The site on this target, a UbiC transcription regulator-associated domain-containing protein from Micromonospora, poses a mixed chemical problem. Its β-strands offer backbone groups for hydrogen bonding, while aromatic, aliphatic, acidic and basic side chains lie close together around them. A binder must cover the nonpolar surface and compensate the polar groups for the water they lose.

Target sequence: MGQPRWNTTSDRYLSPTVGDAWAAEAAASGQRGTQRILDATTLPAPDDIAQMLGLPAGASVVRRRRLILADDQPVELATSYWAASLADLTVLGDPQKIPGGTARFLAELGYHPVEVREDLTARMSTTEEEMVLQGRVPQLVQSEPVLVLTRIQLDESGQPFQVDVNVMREGQHTRYVRQAG

Starting minibinder, 63 residues: GSPTRTIEIIITAFKDDGKVYWFLEVTITITDDDGNEDEYIYYYVKPADSGLDIDADDDDFDL

A model of the two together, with the target as the first chain:
């Protein structure tokens, strides 16, 4: 017996698709959705990220951060992580837009998510998160309640290849739908 | 089993008096054999440190 199957609005970001999934989602709510690449860099993995990716402590990862905007207002900080052995010296480490998106790039390399693990938490934002979301120095930012969606994508061999940590500002929601019965 | 049941959960977070809470809006739509839909909407507030178990069966939503 499998687990109950929920569909979520974030599922559309797993597929290699034509077009901008955020723009489509925002338009369904009557808003203009955009995103900005903040940075893409190689760094030692935070301990929790290394553990989720199945990497040794201190192993290098590529971190790619995007600011998600609705009607030009920041609504989400989206951070993606890959092992440096996979992503270093690829477009994932380039702070420019990736034509066709990251899911398409990874699929062309043979990385397909056959299992996705999600964890949703709610907490106050950190000062660092707000500095990025508001574009201000630490003395000028205020924390807010956030939803944090953590996704781990695993390939056919059960190996995690991508971790996402998405911090959604106050007023944002996560939507789950399933057929019961 | 001719009627079908769709469960939709919208989850947000909010702060009250220094504490963070989950706000859940649960919509249950029951569609009969003739295509008629009845809709039931429930609201829940839970402390954020209590966790959420959305993999639980339908009975866990106090319907």
């Amino acid at each position: 017996m499998g687990q109950p199957r929920w569909n979520t609005t974030s599922d559309r970001y797993l597929s290699p698709t034509v077009g901008d999934a955020w723009a489509a989602e925002a338009a369904a709510s009557g808003q203009r959705g955009t995103q900005r690449i903040l940075d893409a860099t190689t760094l030692p993995a935070p301990d929790d990220i290394a553990q989720m990716l199945g990497l040794p402590a201190g192993a290098s990862v590529v971190r790619r951060r995007r600011l998600i905007l609705a009607d030009d207002q920041p609504v989400e900080l989206a951070t993606s992580y890959w092992a440096a052995s996979l992503a270093d010296l690829t477009v994932l480490g380039d702070p420019q837009k990736i034509p066709g998106g990251t899911a398409r790039f990874l699929a062309e390399l043979g990385y397909h998510p056959v299992e996705v693990r999600e964890d949703l938490t709610a907490r106050m934002s950190t000062t660092e998160e707000e500095m990025v979301l508001q574009g201000r120095v630490p003395q000028l930012v205020q924390s807010e309640p956030v939803l944090v969606l953590t996704r781990i994508q695993l390939d056919e061999s059960g190996q995690p290849f991508q971790v996402d940590v998405n911090v959604m500002r106050e007023g944002q929601h996560t939507r789950y739908v399933r057929q019961a019965g | 089993g001719s009627p079908t049941r769709t469960i939709e959960i919208i989850i947000t977070a909010f702060k009250d008096d220094g504490k963070v809470y989950w706000f859940l809006e649960v919509t249950i739509t029951i569609t009969d054999d003739d295509g008629n839909e009845d809709e039931y909407i429930y609201y829940y507030v839970k402390p954020a440190d209590s966790g959420l178990d959305i993999d639980a069966d339908d009975d866990d939503f106090d319907l």

All structures and binding outcomes described here come from prediction, and none has been measured.

In the starting model, the binder's first strand runs along the target's C-terminal strand, with binder R5, I7, I9 and I11 making backbone hydrogen bonds to target A180, R178, Y176 and T174, respectively. V20 and W22, on the binder's second strand, cover target L120 to M124, and a later binder loop reaches target W6. Mutations are always in the binder, and each mutant is compared with its parent, the best design up to that point.

R5→P with I7→L, placed in the parent, seems unfavorable to predicted binding. Both first-strand positions keep their backbone bonds, to target A180 and R178, and leucine rests against target W6 as isoleucine does. The contacts do not explain the loss, although proline and leucine are generally less suited to a strand than the residues they replace.

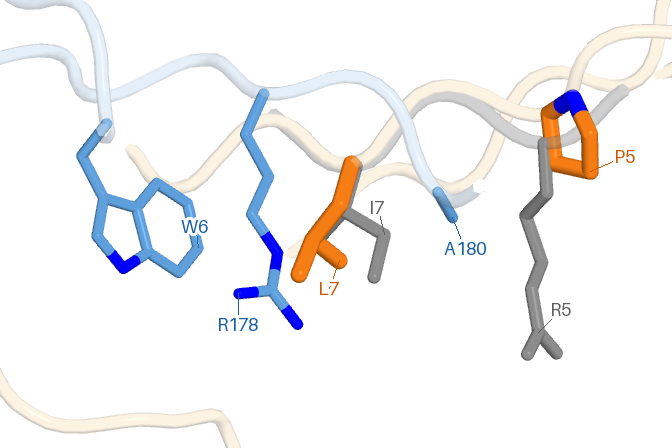
I7→L and R5→P are shown with target W6, R178 and A180, with old side chains in gray, new ones in orange and target residues in blue. In every panel, a dashed line is a polar contact in that particular model; only those that persist from model to model count as bonds in the text.

Taken together, R5→Y, I7→Y, K15→Y and A48→L appear to disfavor predicted binding strongly. In the parent, the three first-strand residues meet target A180, W6, M124 and P145, while loop residue A48 meets target A122. The mutant cannot be placed reliably on the target, so crowding by the larger side chains is only a conjecture.

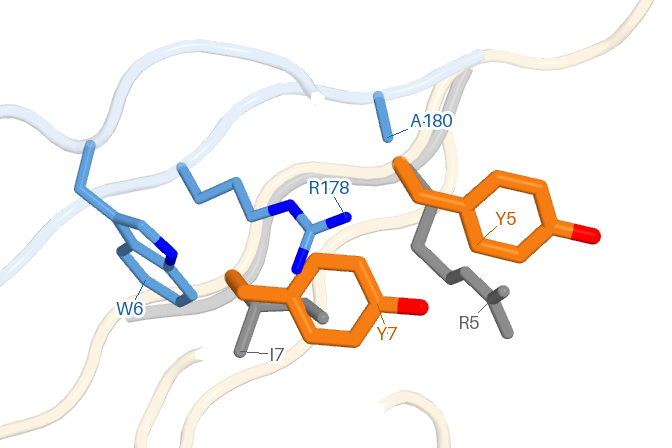
I7→Y and R5→Y are shown with target W6, R178 and A180.

The computed binding outcome for I10→L, K15→F, A56→V and D57→N is a large loss against the parent. Before mutation, binder I10 lies against target H173 and R175, and K15 against target M124 and P145, whereas the two loop residues make little or no contact. Again no dependable complex emerges. This mutant and the previous one both have an aromatic residue at position 15, but neither isolates it.

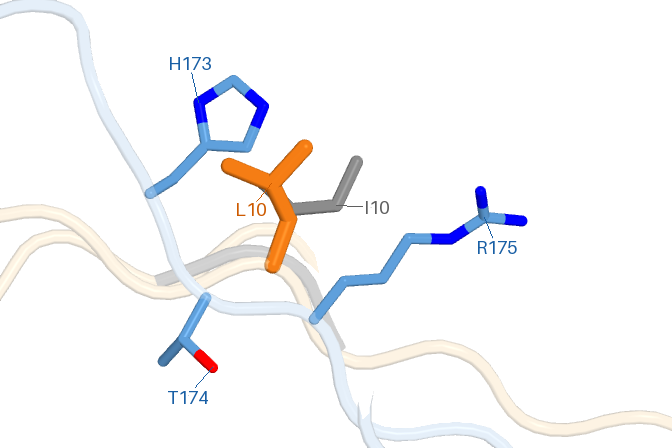
I10→L is shown with target H173, T174 and R175.

Relative to the parent, E8→L, F14→V, V20→L and W22→L weaken the modelled association. Leucine at position 8 still touches target R175 but cannot form the glutamate's salt bridge, and V14 loses a marginal contact with target P145. On the second strand, L20 shifts from target A122 toward P145, and L22 no longer reaches target L120 or L147. New backbone bonds from binder A48 and L52 apparently do not compensate.

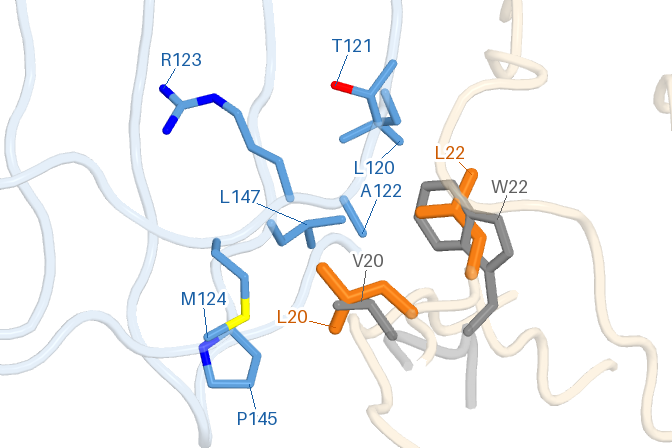
V20→L and W22→L are shown with target L120 to M124, P145 and L147.

Introducing I7→E, T12→S and K15→R into the parent seems favorable to predicted binding. Binder E7 retains the contact with target W6 and the backbone bond to R178, and adds a salt bridge to that arginine, which binder D58 gives up. Further along the strand, S12 only grazes target H173, and R15 keeps the lysine's contacts. A charge pair between already paired strands plausibly explains the gain, though it is not tested alone. All three mutations are carried forward.

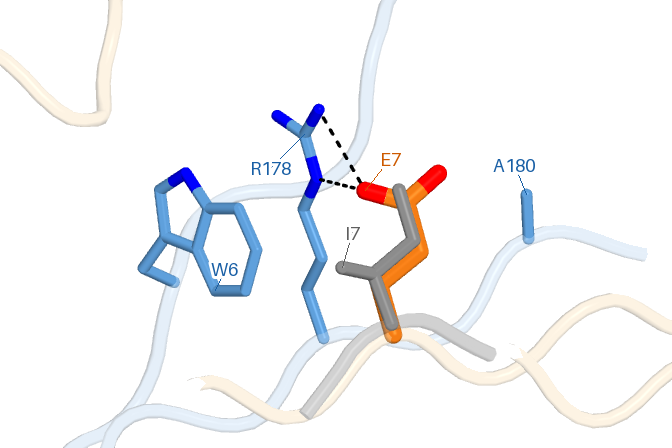
I7→E is shown with target W6, R178 and A180.

As a pair, I11→V and D55→N appear neutral for predicted binding. Valine is smaller than isoleucine but also β-branched, and it preserves the contacts with target L120 and Y176 and the backbone bond to T174. In the loop, N55 loses the aspartate's hydrogen bond to target W6, while binder L52 gains a backbone bond to target L120. The parent is retained.

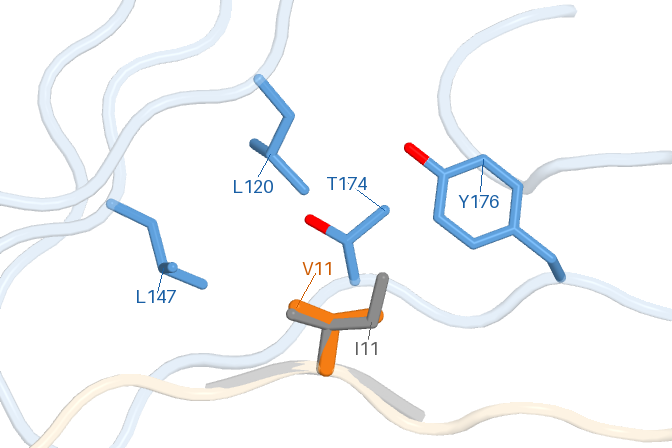
I11→V is shown with target L120, L147, T174 and Y176.

For P3→L with E8→W, the computed binding outcome against the parent is a loss. Binder position 3, in the N-terminal loop, only brushes the target's C-terminus with either side chain. On the first strand, binder W8 still lies against target R175 and V177 but cannot form the glutamate's salt bridge with R175. The missing charge pair is the likelier cause, consistent with the earlier mutant containing E8→L, and a new contact between binder T4 and target Q179 apparently does not make up for it.

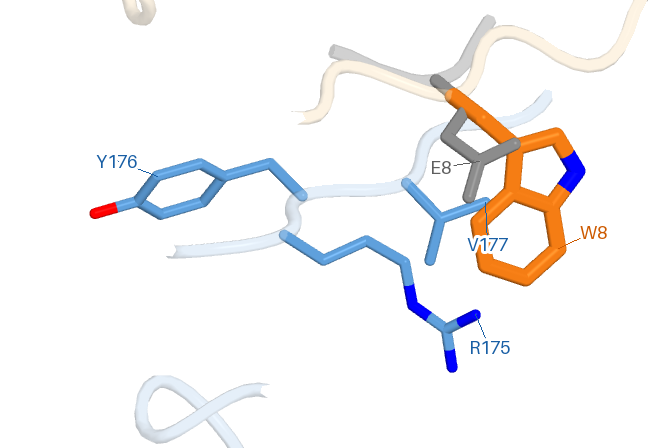
E8→W is shown with target R175, Y176 and V177.

Relative to the parent, I9→L, D55→N and D60→E do not appreciably alter the modelled association. Binder L9 reproduces the isoleucine's contact with target W6 and its backbone bond to Y176. N55 here hydrogen-bonds to both target W6 and Q3, and binder position 60 remains without a lasting partner. These conservative changes are not kept.

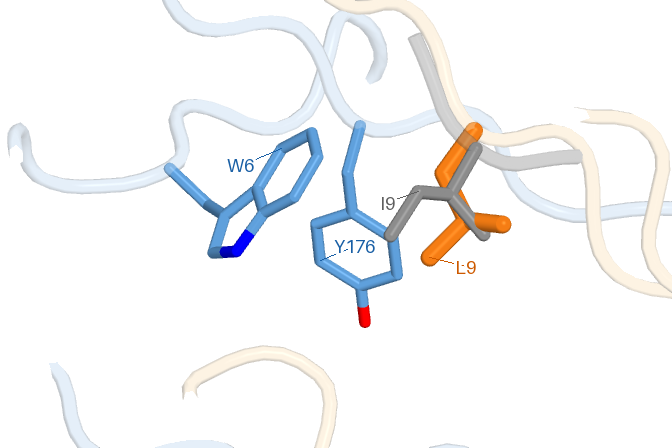
I9→L is shown with target W6 and Y176.

Placing I9→L, I11→V and D53→R in the parent seems unfavorable to predicted binding. Binder L9 now also lies against target Y176, V11 holds the existing contacts, and loop residue R53 forms a new salt bridge with target D119. However, binder I54 and D55 both lose their hydrogen bonds to target W6, which may cost more than the new charge pair returns.

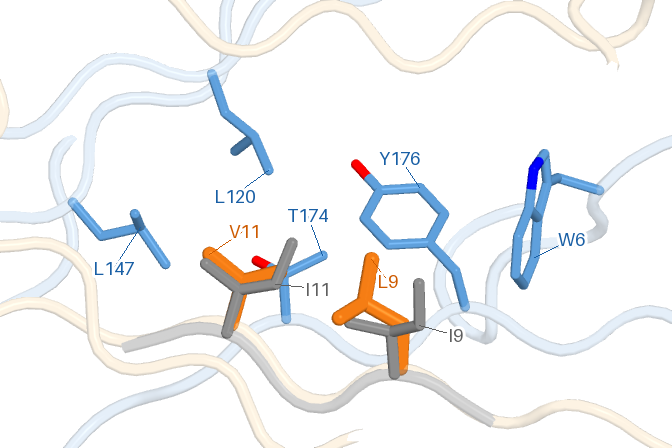
I11→V and I9→L are shown with target W6, L120, L147, T174 and Y176.

The combination of I9→L, I11→V, W22→L and D55→N appears to favor predicted binding. Binder L9 touches target W6 and Y176, and V11 keeps target L120 but leaves Y176. N55 settles against the target's R5 and W6 and bonds to the W6 backbone. The smaller L22 withdraws from target L120 and L147, while binder L52 engages L120 through both a backbone bond and close packing. Removing the tryptophan may make room for the loop, but L52 makes the same contacts in the previous mutant. Each mutation has also appeared in a mutant predicted to be neutral or weaker, so the benefit seems to depend on context. All four are carried forward.

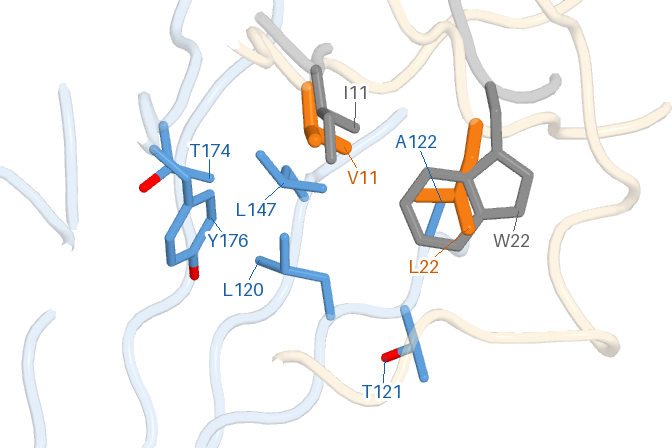
I11→V and W22→L are shown with target L120, T121, A122, L147, T174 and Y176.

For R15→K, L52→F, D53→N and N55→D, the computed binding outcome is a wash. Binder K15 and F52 keep their predecessors' contacts. N53 replaces a like-charge approach to target D119 with hydrogen bonds to D119 and the E118 backbone, but binder D55 only skims target W6, and binder I54 loses target E118. These effects may cancel, and the parent stands.

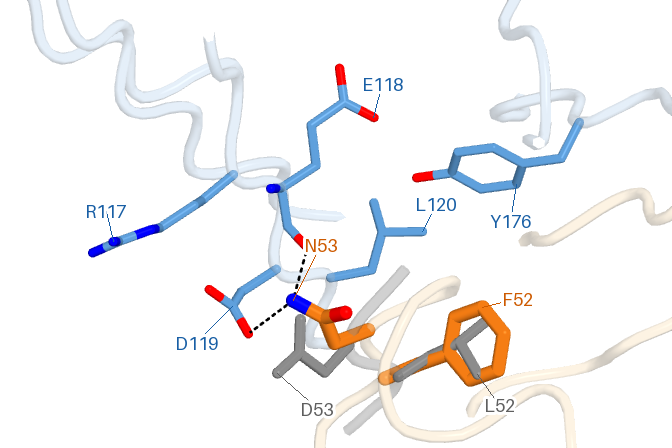
L52→F and D53→N are shown with target R117 to L120 and Y176.

Compared with the parent, E7→P with I54→M weakens the modelled association. Methionine preserves the loop's contacts with target W6, E118, L120 and Y176. Proline keeps a backbone bond to target R178 but forfeits the salt bridge, and nearby binder R5 loses its backbone bond to target A180. The strand mutation is therefore the likelier cause.

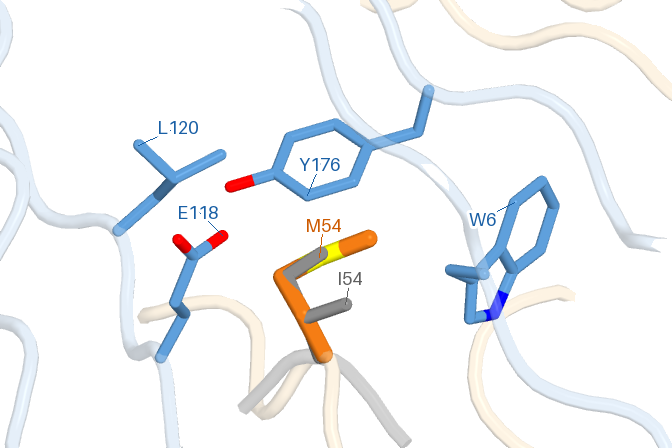
I54→M is shown with target W6, E118, L120 and Y176.

Introducing A48→V, D53→Y, D59→E and L63→F into the parent seems inconsequential for predicted binding. Binder V48 still meets target A122, and Y53 puts an uncharged ring against target D119, while E59 and F63 remain peripheral. Any relief of repulsion may be offset by binder N55 losing its bond to the target W6 backbone. None is kept.

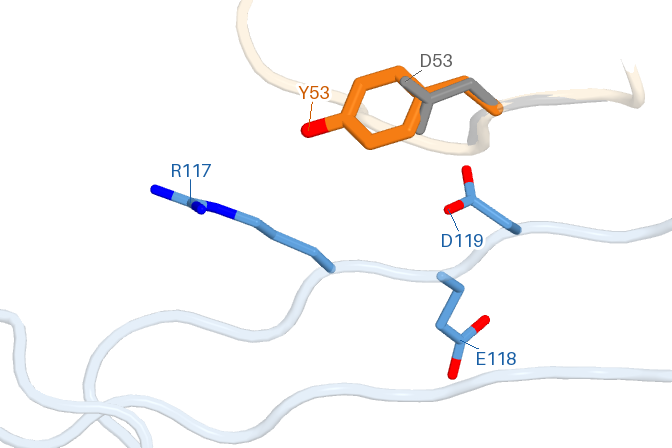
D53→Y is shown with target R117, E118 and D119.

Taken together, D53→R and L63→Q appear to favor predicted binding. Arginine turns the like-charge encounter with target D119 into a salt bridge, and position 63 has no persistent contact before or after, so R53 is the probable source of the gain. Unlike in the earlier mutant containing D53→R, the loop loses no bonds to target W6, which may explain the different result. Both mutations are carried forward.

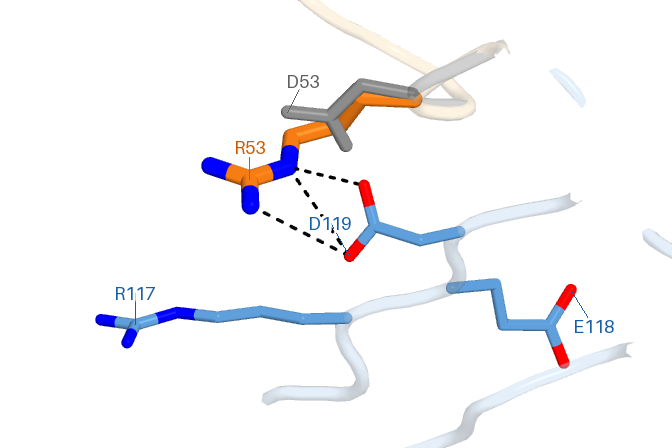
D53→R is shown with target R117, E118 and D119.

The computed binding outcome for G1→S with S2→N is a wash. Neither N-terminal position engages the target consistently in either design, and the parent is retained.

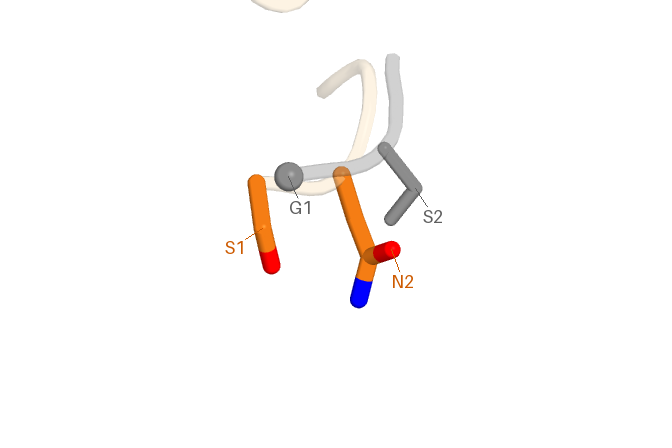
G1→S and S2→N are shown, with no target residue near enough to draw.

Relative to the parent, T4→W, E7→F, I10→Y and R53→N greatly weaken the modelled association. Binder W4 stays at the margin, and Y10 gains a hydrogen bond to target R175. F7 and N53 remain in contact with target R178 and D119, respectively, but neither can form a salt bridge, and binder N55 loses its bond to target W6. Removing both charge pairs plausibly contributes, although no single mutation can be blamed.

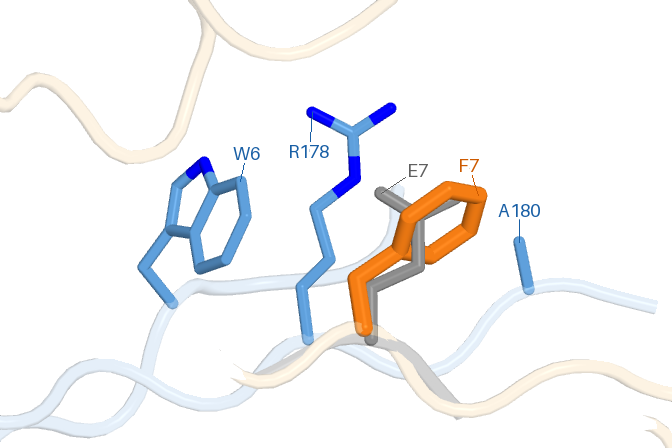
E7→F is shown with target W6, R178 and A180.

A56→T, D60→E and D62→L, placed in the parent, seem inconsequential for predicted binding. These loop positions stay largely clear of the interface, apart from a glancing contact between L62 and target R178, and the mutations are not kept.

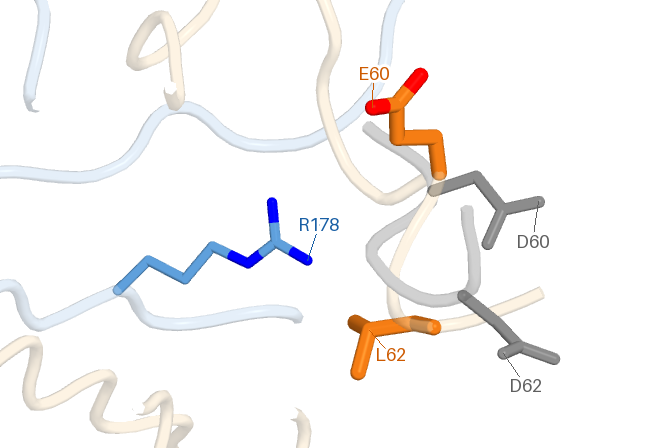
D62→L and D60→E are shown with target R178, with the old binder laid onto the new pose.

The best design overall carries I7→E, I9→L, I11→V, T12→S, K15→R, W22→L, D53→R, D55→N and L63→Q. Its predicted binding is far better than that of the starting design, and its interface is modelled with confidence.

Final sequence: GSPTRTEELIVSAFRDDGKVYLFLEVTITITDDDGNEDEYIYYYVKPADSGLRINADDDDFDQ

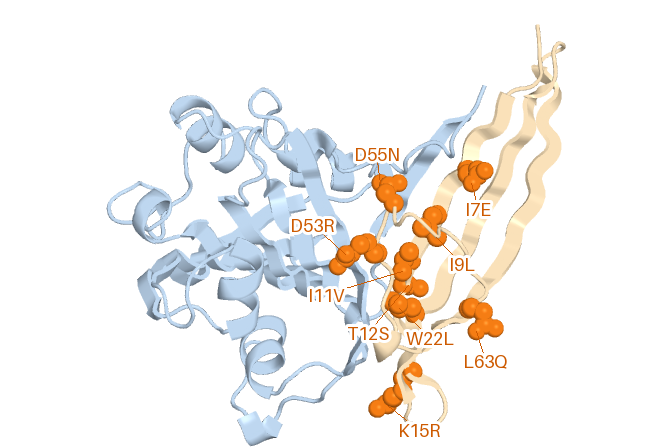
The final complex is shown with the target in pale blue, the binder in pale orange and the side chains that differ from the start as orange spheres.

The predictions favor a binder that pairs backbone with two target strands: binder positions 5, 7, 9 and 11 with target A180 to T174, and loop positions 52 and 54 with target L120 and E118. On this framework they favor complementary charges, with glutamates at 7 and 8 facing target R178 and R175, and arginine at 53 facing target D119, apparently provided that the loop keeps its hold on target W6. In the best design, binder N55, D59 and F61 share in that hold.

Aliphatic side chains at binder 9, 11, 52 and 54 suit the surface formed by target W6, L120 and Y176, with phenylalanine also tolerated at 52. Binder V20, L22 and A48 cover the region around target A122, and a long basic side chain at 15 suits target M124 and P145. The predictions disfavor mutants that remove the glutamate at 7 or 8, or that put proline or additional aromatic residues into the first strand, although these changes all occur alongside others. Mutants confined to positions with little target contact make little predicted difference.